Designing a minibinder for the PRC barrel domain of RimM

A binder that covers exposed β-strands and their neighbouring loops has to make up for the water it displaces. This site mixes nonpolar side chains, which call for a fit in shape, with charges and backbone groups, which need polar partners once buried. It lies on the PRC barrel domain of ribosome maturation factor RimM from Syntrophus aciditrophicus.

The target sequence is: GDEYYWRDLMGLQVVTEEGRFLGRIESIFPTGSNDVYVCAGGSREILLPAISDVILKIDLDKKEMVVRLLPGL

The starting binder is a helical protein of 83 residues: DEEIEEIIEEEVEELVREIRRLARSKGFKAFKKAGPEGERIFYAVFRRQLRRLLRRAKTEAARRRAGRKALRNQLYFMELANQ

In silico complex, binder last:
């Protein structure tokens, strides 16, 4: 439930809980209920809904976003 | 092989049409606020995921199973985004 400006999230390195690199945040778009972060630059593009089950930690000092790839992502 | 790629592209577009229909019938409003650009990005990523999955399948049966799984997974994503 944290609030972040989109500009602060752009370019963050996206990794799994295990530390595997997935890409970087390249764009964000809103939906009816949640924003969707577009992670690109890794092996594939990933759409990450901005919900607590998926976005586990955001560390702006480290420029890192830790995520969990739920089934289907 | 150009023939299998044509089949894959046809199957990709069938799945895209199906997810659009299901999203409408379920009343998902995710794309009203996203606008045309958000919707474009969403379907571009979905098409690329489908191509990757369908190309990996070694038989027609496996390819059809991959398509059905991708459809279910995409509906789940839309539900998460629509929460």
């Amino acid at each position: 439930g944290d609030e972040y400006y989109w500009r602060d999230l752009m370019g963050l390195q996206v990794v799994t809980e295990e530390g595997r690199f997935l890409g970087r945040i390249e764009s964000i778009f809103p939906t009816g209920s949640n924003d969707v972060y577009v992670c690109a630059g890794g092996s594939r593009e990933i759409l990450l809904p901005a919900i607590s089950d998926v976005i586990l930690k955001i560390d702006l000092d480290k420029k890192e976003m830790v995520v969990r790839l739920l089934p289907g992502l | 092989d150009e023939e299998i790629e044509e089949i894959i592209e046809e199957e990709v577009e069938e799945l895209v049409r199906e997810i659009r229909r299901l999203a409408r019938s379920k009343g998902f409003k995710a794309f009203k606020k996203a606008g045309p650009e958000g919707e474009r990005i969403f379907y571009a990523v979905f098409r690329r995921q489908l191509r990757r999955l369908l190309r990996r399948a070694k038989t027609e049966a496996a390819r059809r199973r991959a398509g059905r799984k991708a459809l279910r997974n995409q509906l789940y994503f839309m539900e998460l985004a629509n929460q």

Every structure and binding outcome here is computed, and none is measured. Each step mutates the best design so far, called the parent, and is judged against it.

Step 1. Adding Phe77Leu to the binder should make binding much tighter. The starting design cannot be placed reliably on the target, whereas Leu77, in binder helix 3, settles against target Leu47, Pro49 and Leu73. Leucine is nonpolar like phenylalanine but lacks the broad, rigid ring, and probably fits this patch more easily. This variant becomes the parent.

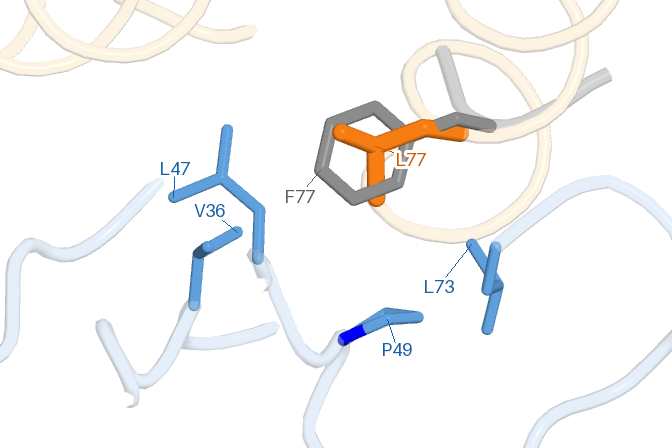
Phe77Leu beside target Val36, Leu47, Pro49 and Leu73, with the old side chain gray, the new one orange and target residues blue. Here and below, any dashes link polar atoms that lie close in one sampled model; the text goes by what most predictions agree on, which may be fewer bonds.

Step 2. For the Arg48His + Leu80Lys variant, predicted affinity falls far below the parent's. In the parent, Arg48 in helix 2 forms a salt bridge with target Glu45, and Leu80 in helix 3 lies against target Pro49, Ile51 and Leu73. The variant has no dependable placement. Removing a charge from an ion pair or bringing one onto a nonpolar patch could each be responsible.

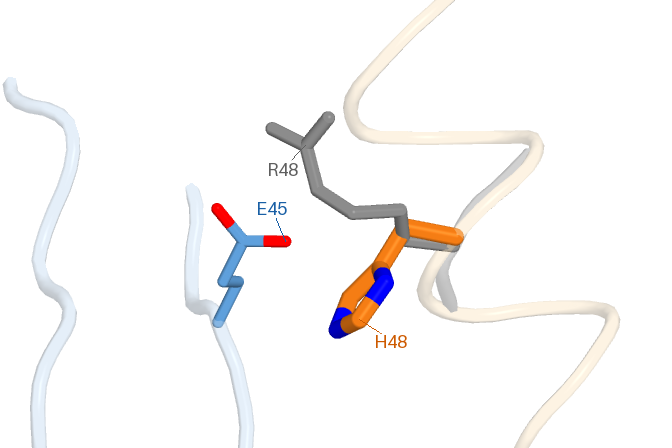
Arg48His near target Glu45, with the variant overlaid on the parent's pose.

Step 3. What Glu3Val does to modelled binding is weaken it greatly. Neither side chain at this helix 1 position keeps contact with the target, although binder Phe31 loses its packing against target Phe29. Valine suits helices less well than glutamate, so the effect may be indirect, but the local contacts do not explain it.

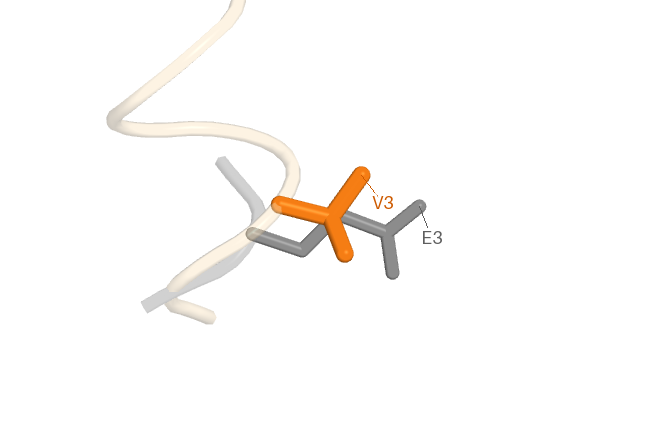
Glu3Val, with no target residue near enough to draw.

Step 4. Carrying Ala70Ser, the binder is predicted to bind far worse than the parent. Ala70, in helix 3, has no lasting target contact, yet the variant no longer docks convincingly. The interface offers no explanation; a polar, less helix-friendly serine may unsettle the binder's own fold.

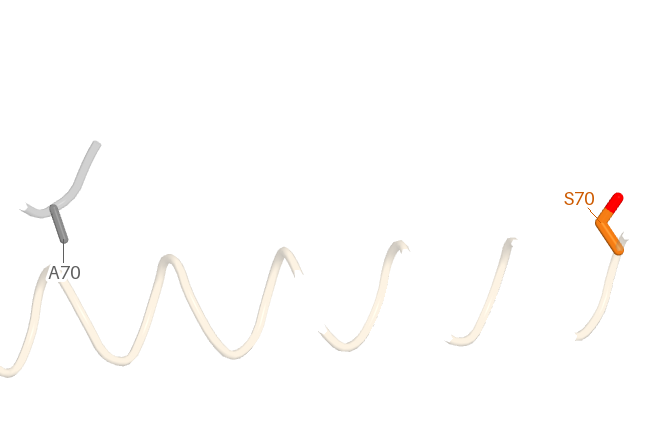
Ala70Ser overlaid on the parent's pose, with no target residue in range.

Step 5. Adding Arg48His alone should make binding much weaker. This mutation is enough to leave the complex poorly defined without any change at binder position 80. Histidine is shorter than arginine and mostly uncharged at neutral pH, so it probably cannot maintain the salt bridge to target Glu45.

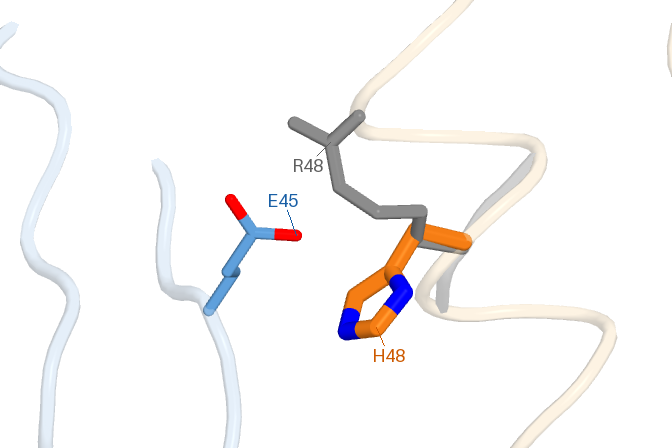
Arg48His and target Glu45, with the variant superimposed on the parent.

Step 6. For the Ala30Asn + Leu80Gln variant, computed affinity drops sharply. The parent's loop residue Ala30 only grazes target Pro30, Thr31 and Gly32, while its Leu80 covers nonpolar surface. The variant finds no clear binding mode. Burying glutamine's amide in place of leucine is a plausible cost, though the asparagine may also contribute.

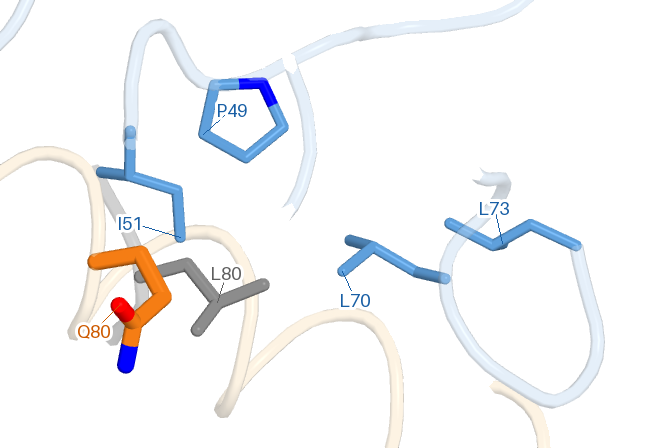
Leu80Gln beside target Pro49, Ile51, Leu70 and Leu73.

Step 7. What Val45Asn does to predicted binding is weaken it severely. Val45, in binder helix 2, rests against target Glu45 and Leu47, and with asparagine the docking becomes uncertain. Even glutamate has methylene groups that a valine can pack against. An amide here probably gives up water without gaining good hydrogen bonds.

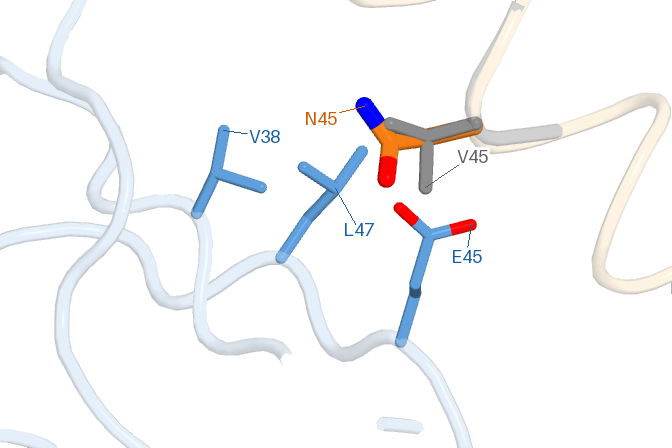
Val45Asn overlaid on the parent's pose, near target Val38, Glu45 and Leu47.

Step 8. Carrying Lys29Ser + Arg48Ile, the binder is expected to bind much worse than the parent. Binder Lys29, in a loop, only brushes target Gly32, whereas binder Arg48 supplies the salt bridge, which isoleucine cannot form. No reliable complex emerges. Step 5 makes the lost arginine the likelier cause, but this pair does not separate the two.

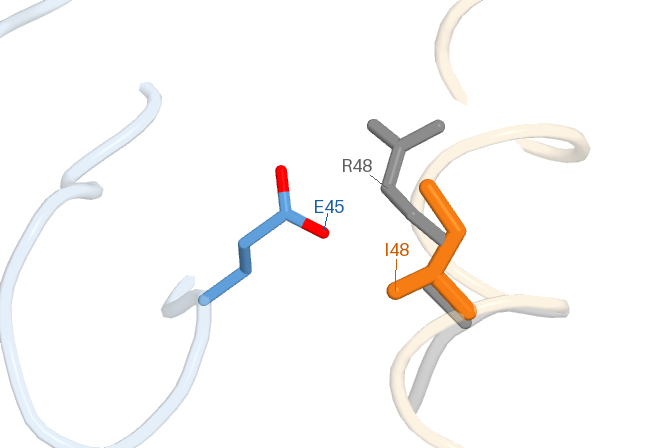
Arg48Ile near target Glu45, superimposed on the parent's pose.

Step 9. Adding Ala81Arg should make binding far weaker. Ala81, in binder helix 3, hydrogen-bonds through its backbone to target Thr31 and Asn34, and the arginine variant has no settled position. Backbone bonds require the chains to approach closely, which may leave too little room for a long, charged side chain.

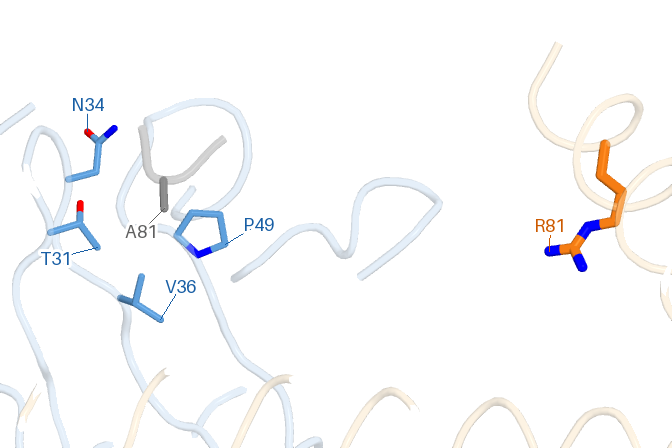
Ala81Arg overlaid on the parent's pose, among target Thr31, Asn34, Val36 and Pro49.

Step 10. For the Ala30Phe + Asn73Asp variant, predicted affinity rises relative to the parent. Where alanine hardly reached the target, binder Phe30 now lies against target Phe29, Thr31 and Val36. Position 73, in binder helix 3, touches target Gly72 both before and after.

Other contacts readjust. Binder Leu80 gains target Leu70, while binder Phe31 leaves target Phe29, binder Leu77 leaves target Pro49, and binder Ala81 loses its hydrogen bond to target Thr31. The new ring's burial of nonpolar surface is an appealing explanation for the gain, but neither mutation is tested alone. Both are carried forward in the new parent.

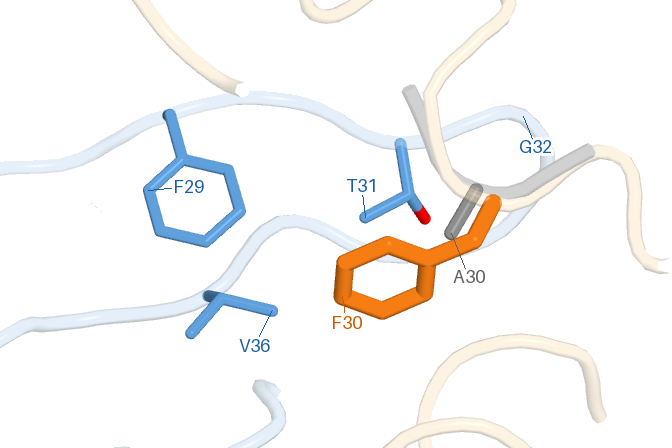
Ala30Phe beside target Phe29, Thr31, Gly32 and Val36.

Step 11. What Leu77Phe does to computed binding is weaken it greatly. Restoring the original ring removes the leucine that meets target Leu47 and Leu73, and the binder's placement is again uncertain. The preference seen in step 1 thus survives the readjusted interface.

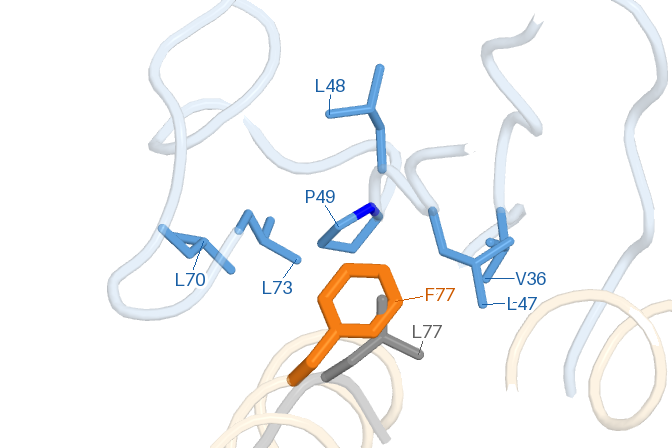
Leu77Phe among target Val36, Leu47, Leu48, Pro49, Leu70 and Leu73.

Step 12. Carrying Leu77Ile + Ala81Asn, the binder is predicted to bind far worse than the parent. It has no trustworthy docked structure. Isoleucine branches nearer the backbone than leucine and may meet target Leu47 and Leu73 less well, while asparagine adds bulk beside the backbone bonds to target Asn34. Either change, or both, could account for the loss.

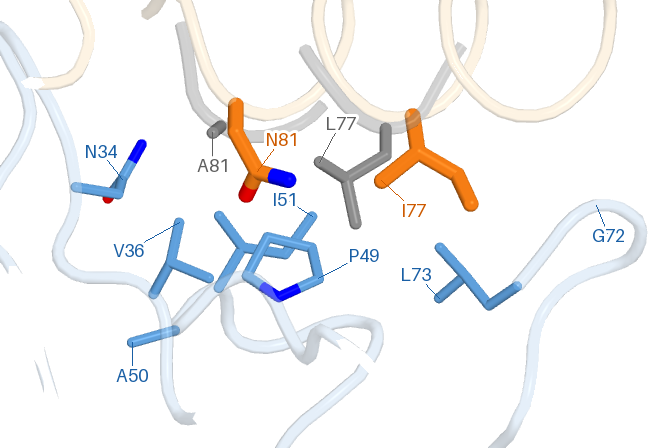
Leu77Ile + Ala81Asn overlaid on the parent's pose, near target Asn34, Val36, Pro49, Ile51 and Leu73.

Step 13. Adding Val45Leu should make binding much weaker. Leucine preserves the nonpolar character of the contact with target Glu45 and Leu47, yet the complex loses definition. Together with the asparagine result, this suggests that binder position 45 depends on valine's compact shape as well as its hydrophobicity.

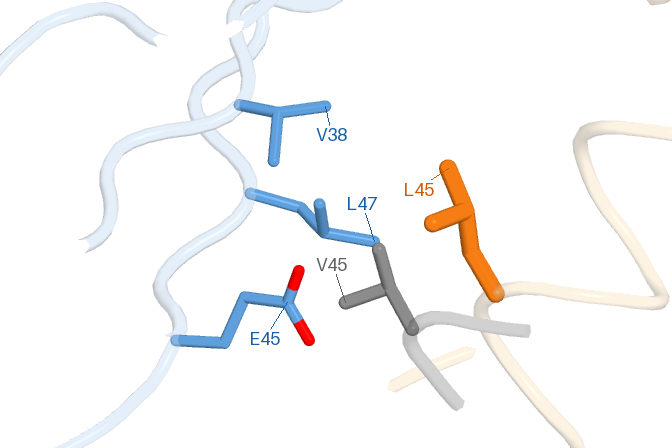
Val45Leu beside target Val38, Glu45 and Leu47.

Step 14. For the Asn82Ser variant, modelled affinity rises above the parent's. In both designs, this helix 3 residue hydrogen-bonds through its backbone to target Ser33, so the contacts do not explain the gain. A smaller polar side chain may simply sit more comfortably beside the target loop. The variant becomes the parent.

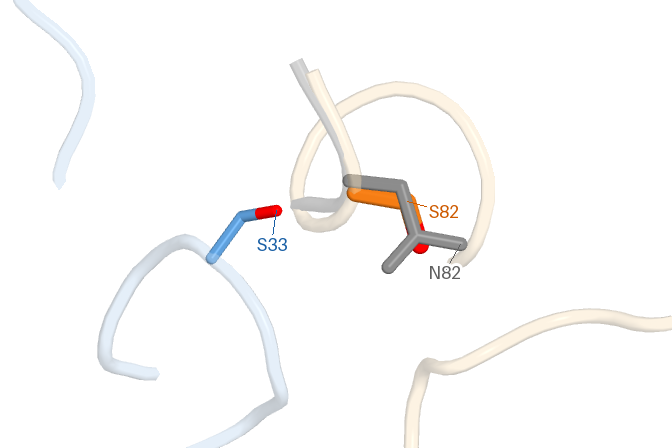
Asn82Ser next to target Ser33.

Step 15. What Leu77Tyr does to predicted binding is weaken it severely. The leucine's packing against target Leu47 and Leu73 gives way to an ill-defined complex. Tyrosine adds a hydroxyl that would be costly to bury, but since phenylalanine also fares poorly, the ring itself is the likelier problem.

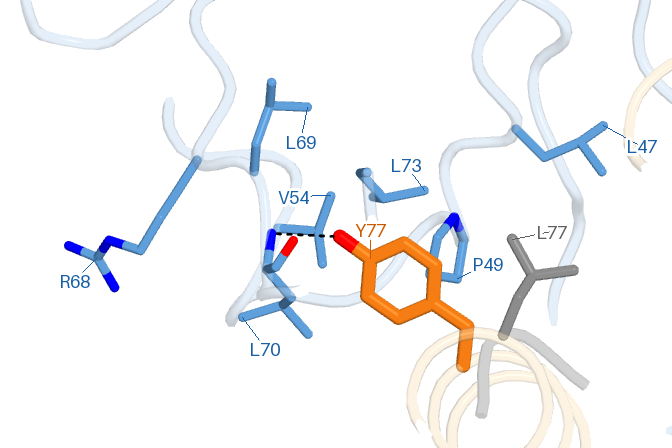
Leu77Tyr with nearby target residues including Leu47, Pro49, Leu70 and Leu73.

Step 16. Carrying Ala81Leu, the binder is expected to bind much worse than the parent. The new leucine reaches target Val36 and Pro49, and binder Leu77 regains target Pro49, but position 81 no longer makes its backbone bonds to target Asn34. Binder Lys29 also loses a backbone-to-backbone hydrogen bond with target Gly32, binder Phe30 parts from target Val36, and binder Leu80 from target Ile51. The added packing apparently cannot repay what the larger side chain displaces, which is why a new contact must be weighed against the whole interface.

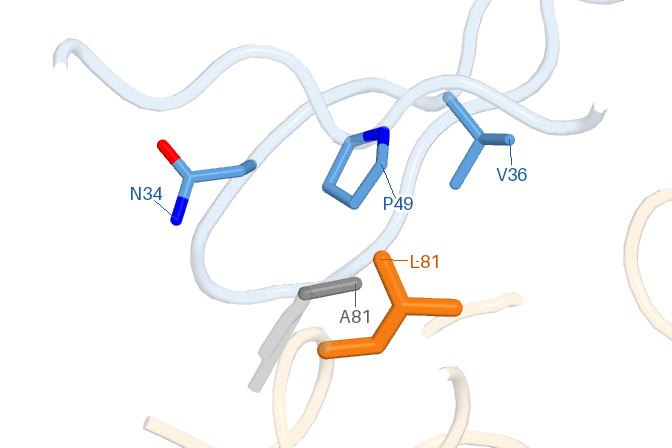
Ala81Leu beside target Asn34, Val36 and Pro49.

Step 17. Adding Leu77Phe + Ser82Tyr should make binding far weaker. Here binder Phe77 does lie against target Val36, Leu47 and Pro49, but the binder shifts, and its Tyr82 lacks the serine's backbone bond to target Ser33. Binder Lys29, Phe30 and Ile41 lose their contacts with target Gly32, Val36 and Phe29, respectively. The phenylalanine may fit only at the expense of other contacts. It is already damaging alone, so the tyrosine's share is unknown.

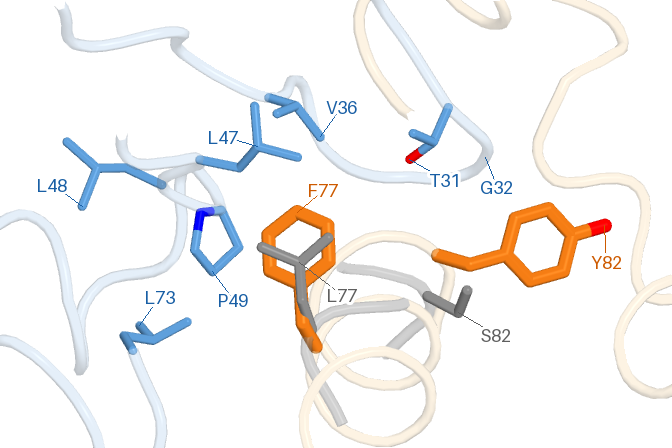
Leu77Phe + Ser82Tyr with target residues including Thr31, Gly32, Val36, Leu47 and Pro49.

Step 18. For the Gly38Met variant, computed affinity falls steeply. Gly38, in binder helix 2, scarcely meets target Phe29, while methionine packs against it. However, binder Arg52 loses its hydrogen bond to the backbone of target Ser43, and binder Leu80 loses target Leu70. As in step 16, extra bulk in one place seems to loosen the fit elsewhere, and the parent stands.

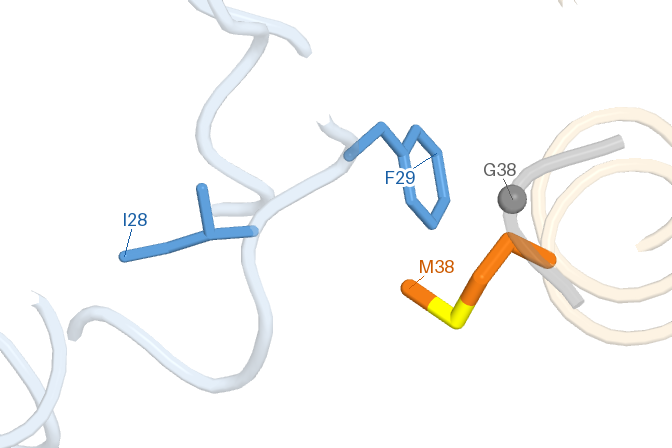
Gly38Met beside target Ile28 and Phe29.

The best design overall comes from step 14. It carries Ala30Phe + Asn73Asp + Phe77Leu + Asn82Ser, has a confidently modelled interface, and is predicted to bind far better than the starting design.

Its sequence is: DEEIEEIIEEEVEELVREIRRLARSKGFKFFKKAGPEGERIFYAVFRRQLRRLLRRAKTEAARRRAGRKALRDQLYLMELASQ

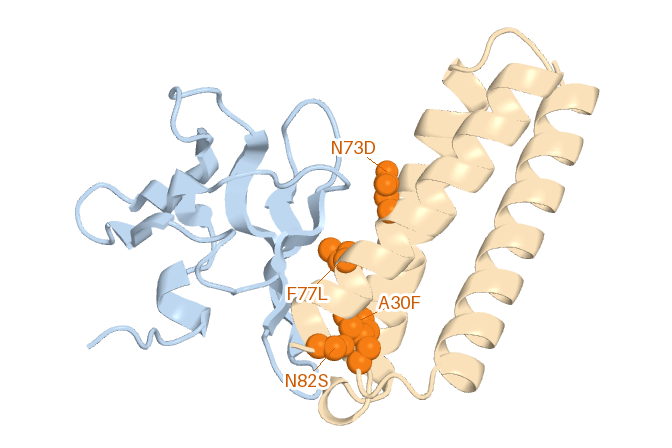
The whole final complex, with the target pale blue, the binder pale orange and side chains that differ from the start as orange spheres.

The predictions favor a binder that covers this target's nonpolar surface with closely fitted side chains. Binder position 77 does best with leucine against target Leu47 and Leu73, and poorly with phenylalanine or tyrosine. Binder position 45 prefers valine to both asparagine and leucine. Binder Leu80 covers target Pro49, Ile51, Leu70 and Leu73, and binder Phe30 covers target Phe29, Thr31 and Val36, although both positions are tested only in paired mutations, with Phe30 arriving alongside Asp73. Binder Ile41 and Phe42 add packing on target Phe29 but are never varied.

Around that surface, the predictions favor arginine at binder position 48 to pair with target Glu45, and small residues, Ala81 and Ser82, where the binder's backbone bonds to target Asn34 and Ser33. They also favor keeping binder Glu3 and Ala70, despite their lack of steady target contacts. The changes to avoid are those that remove the salt bridge, put polar groups on the nonpolar patches, or add bulk at binder positions 38 and 81, where the two proteins appear to need a close approach.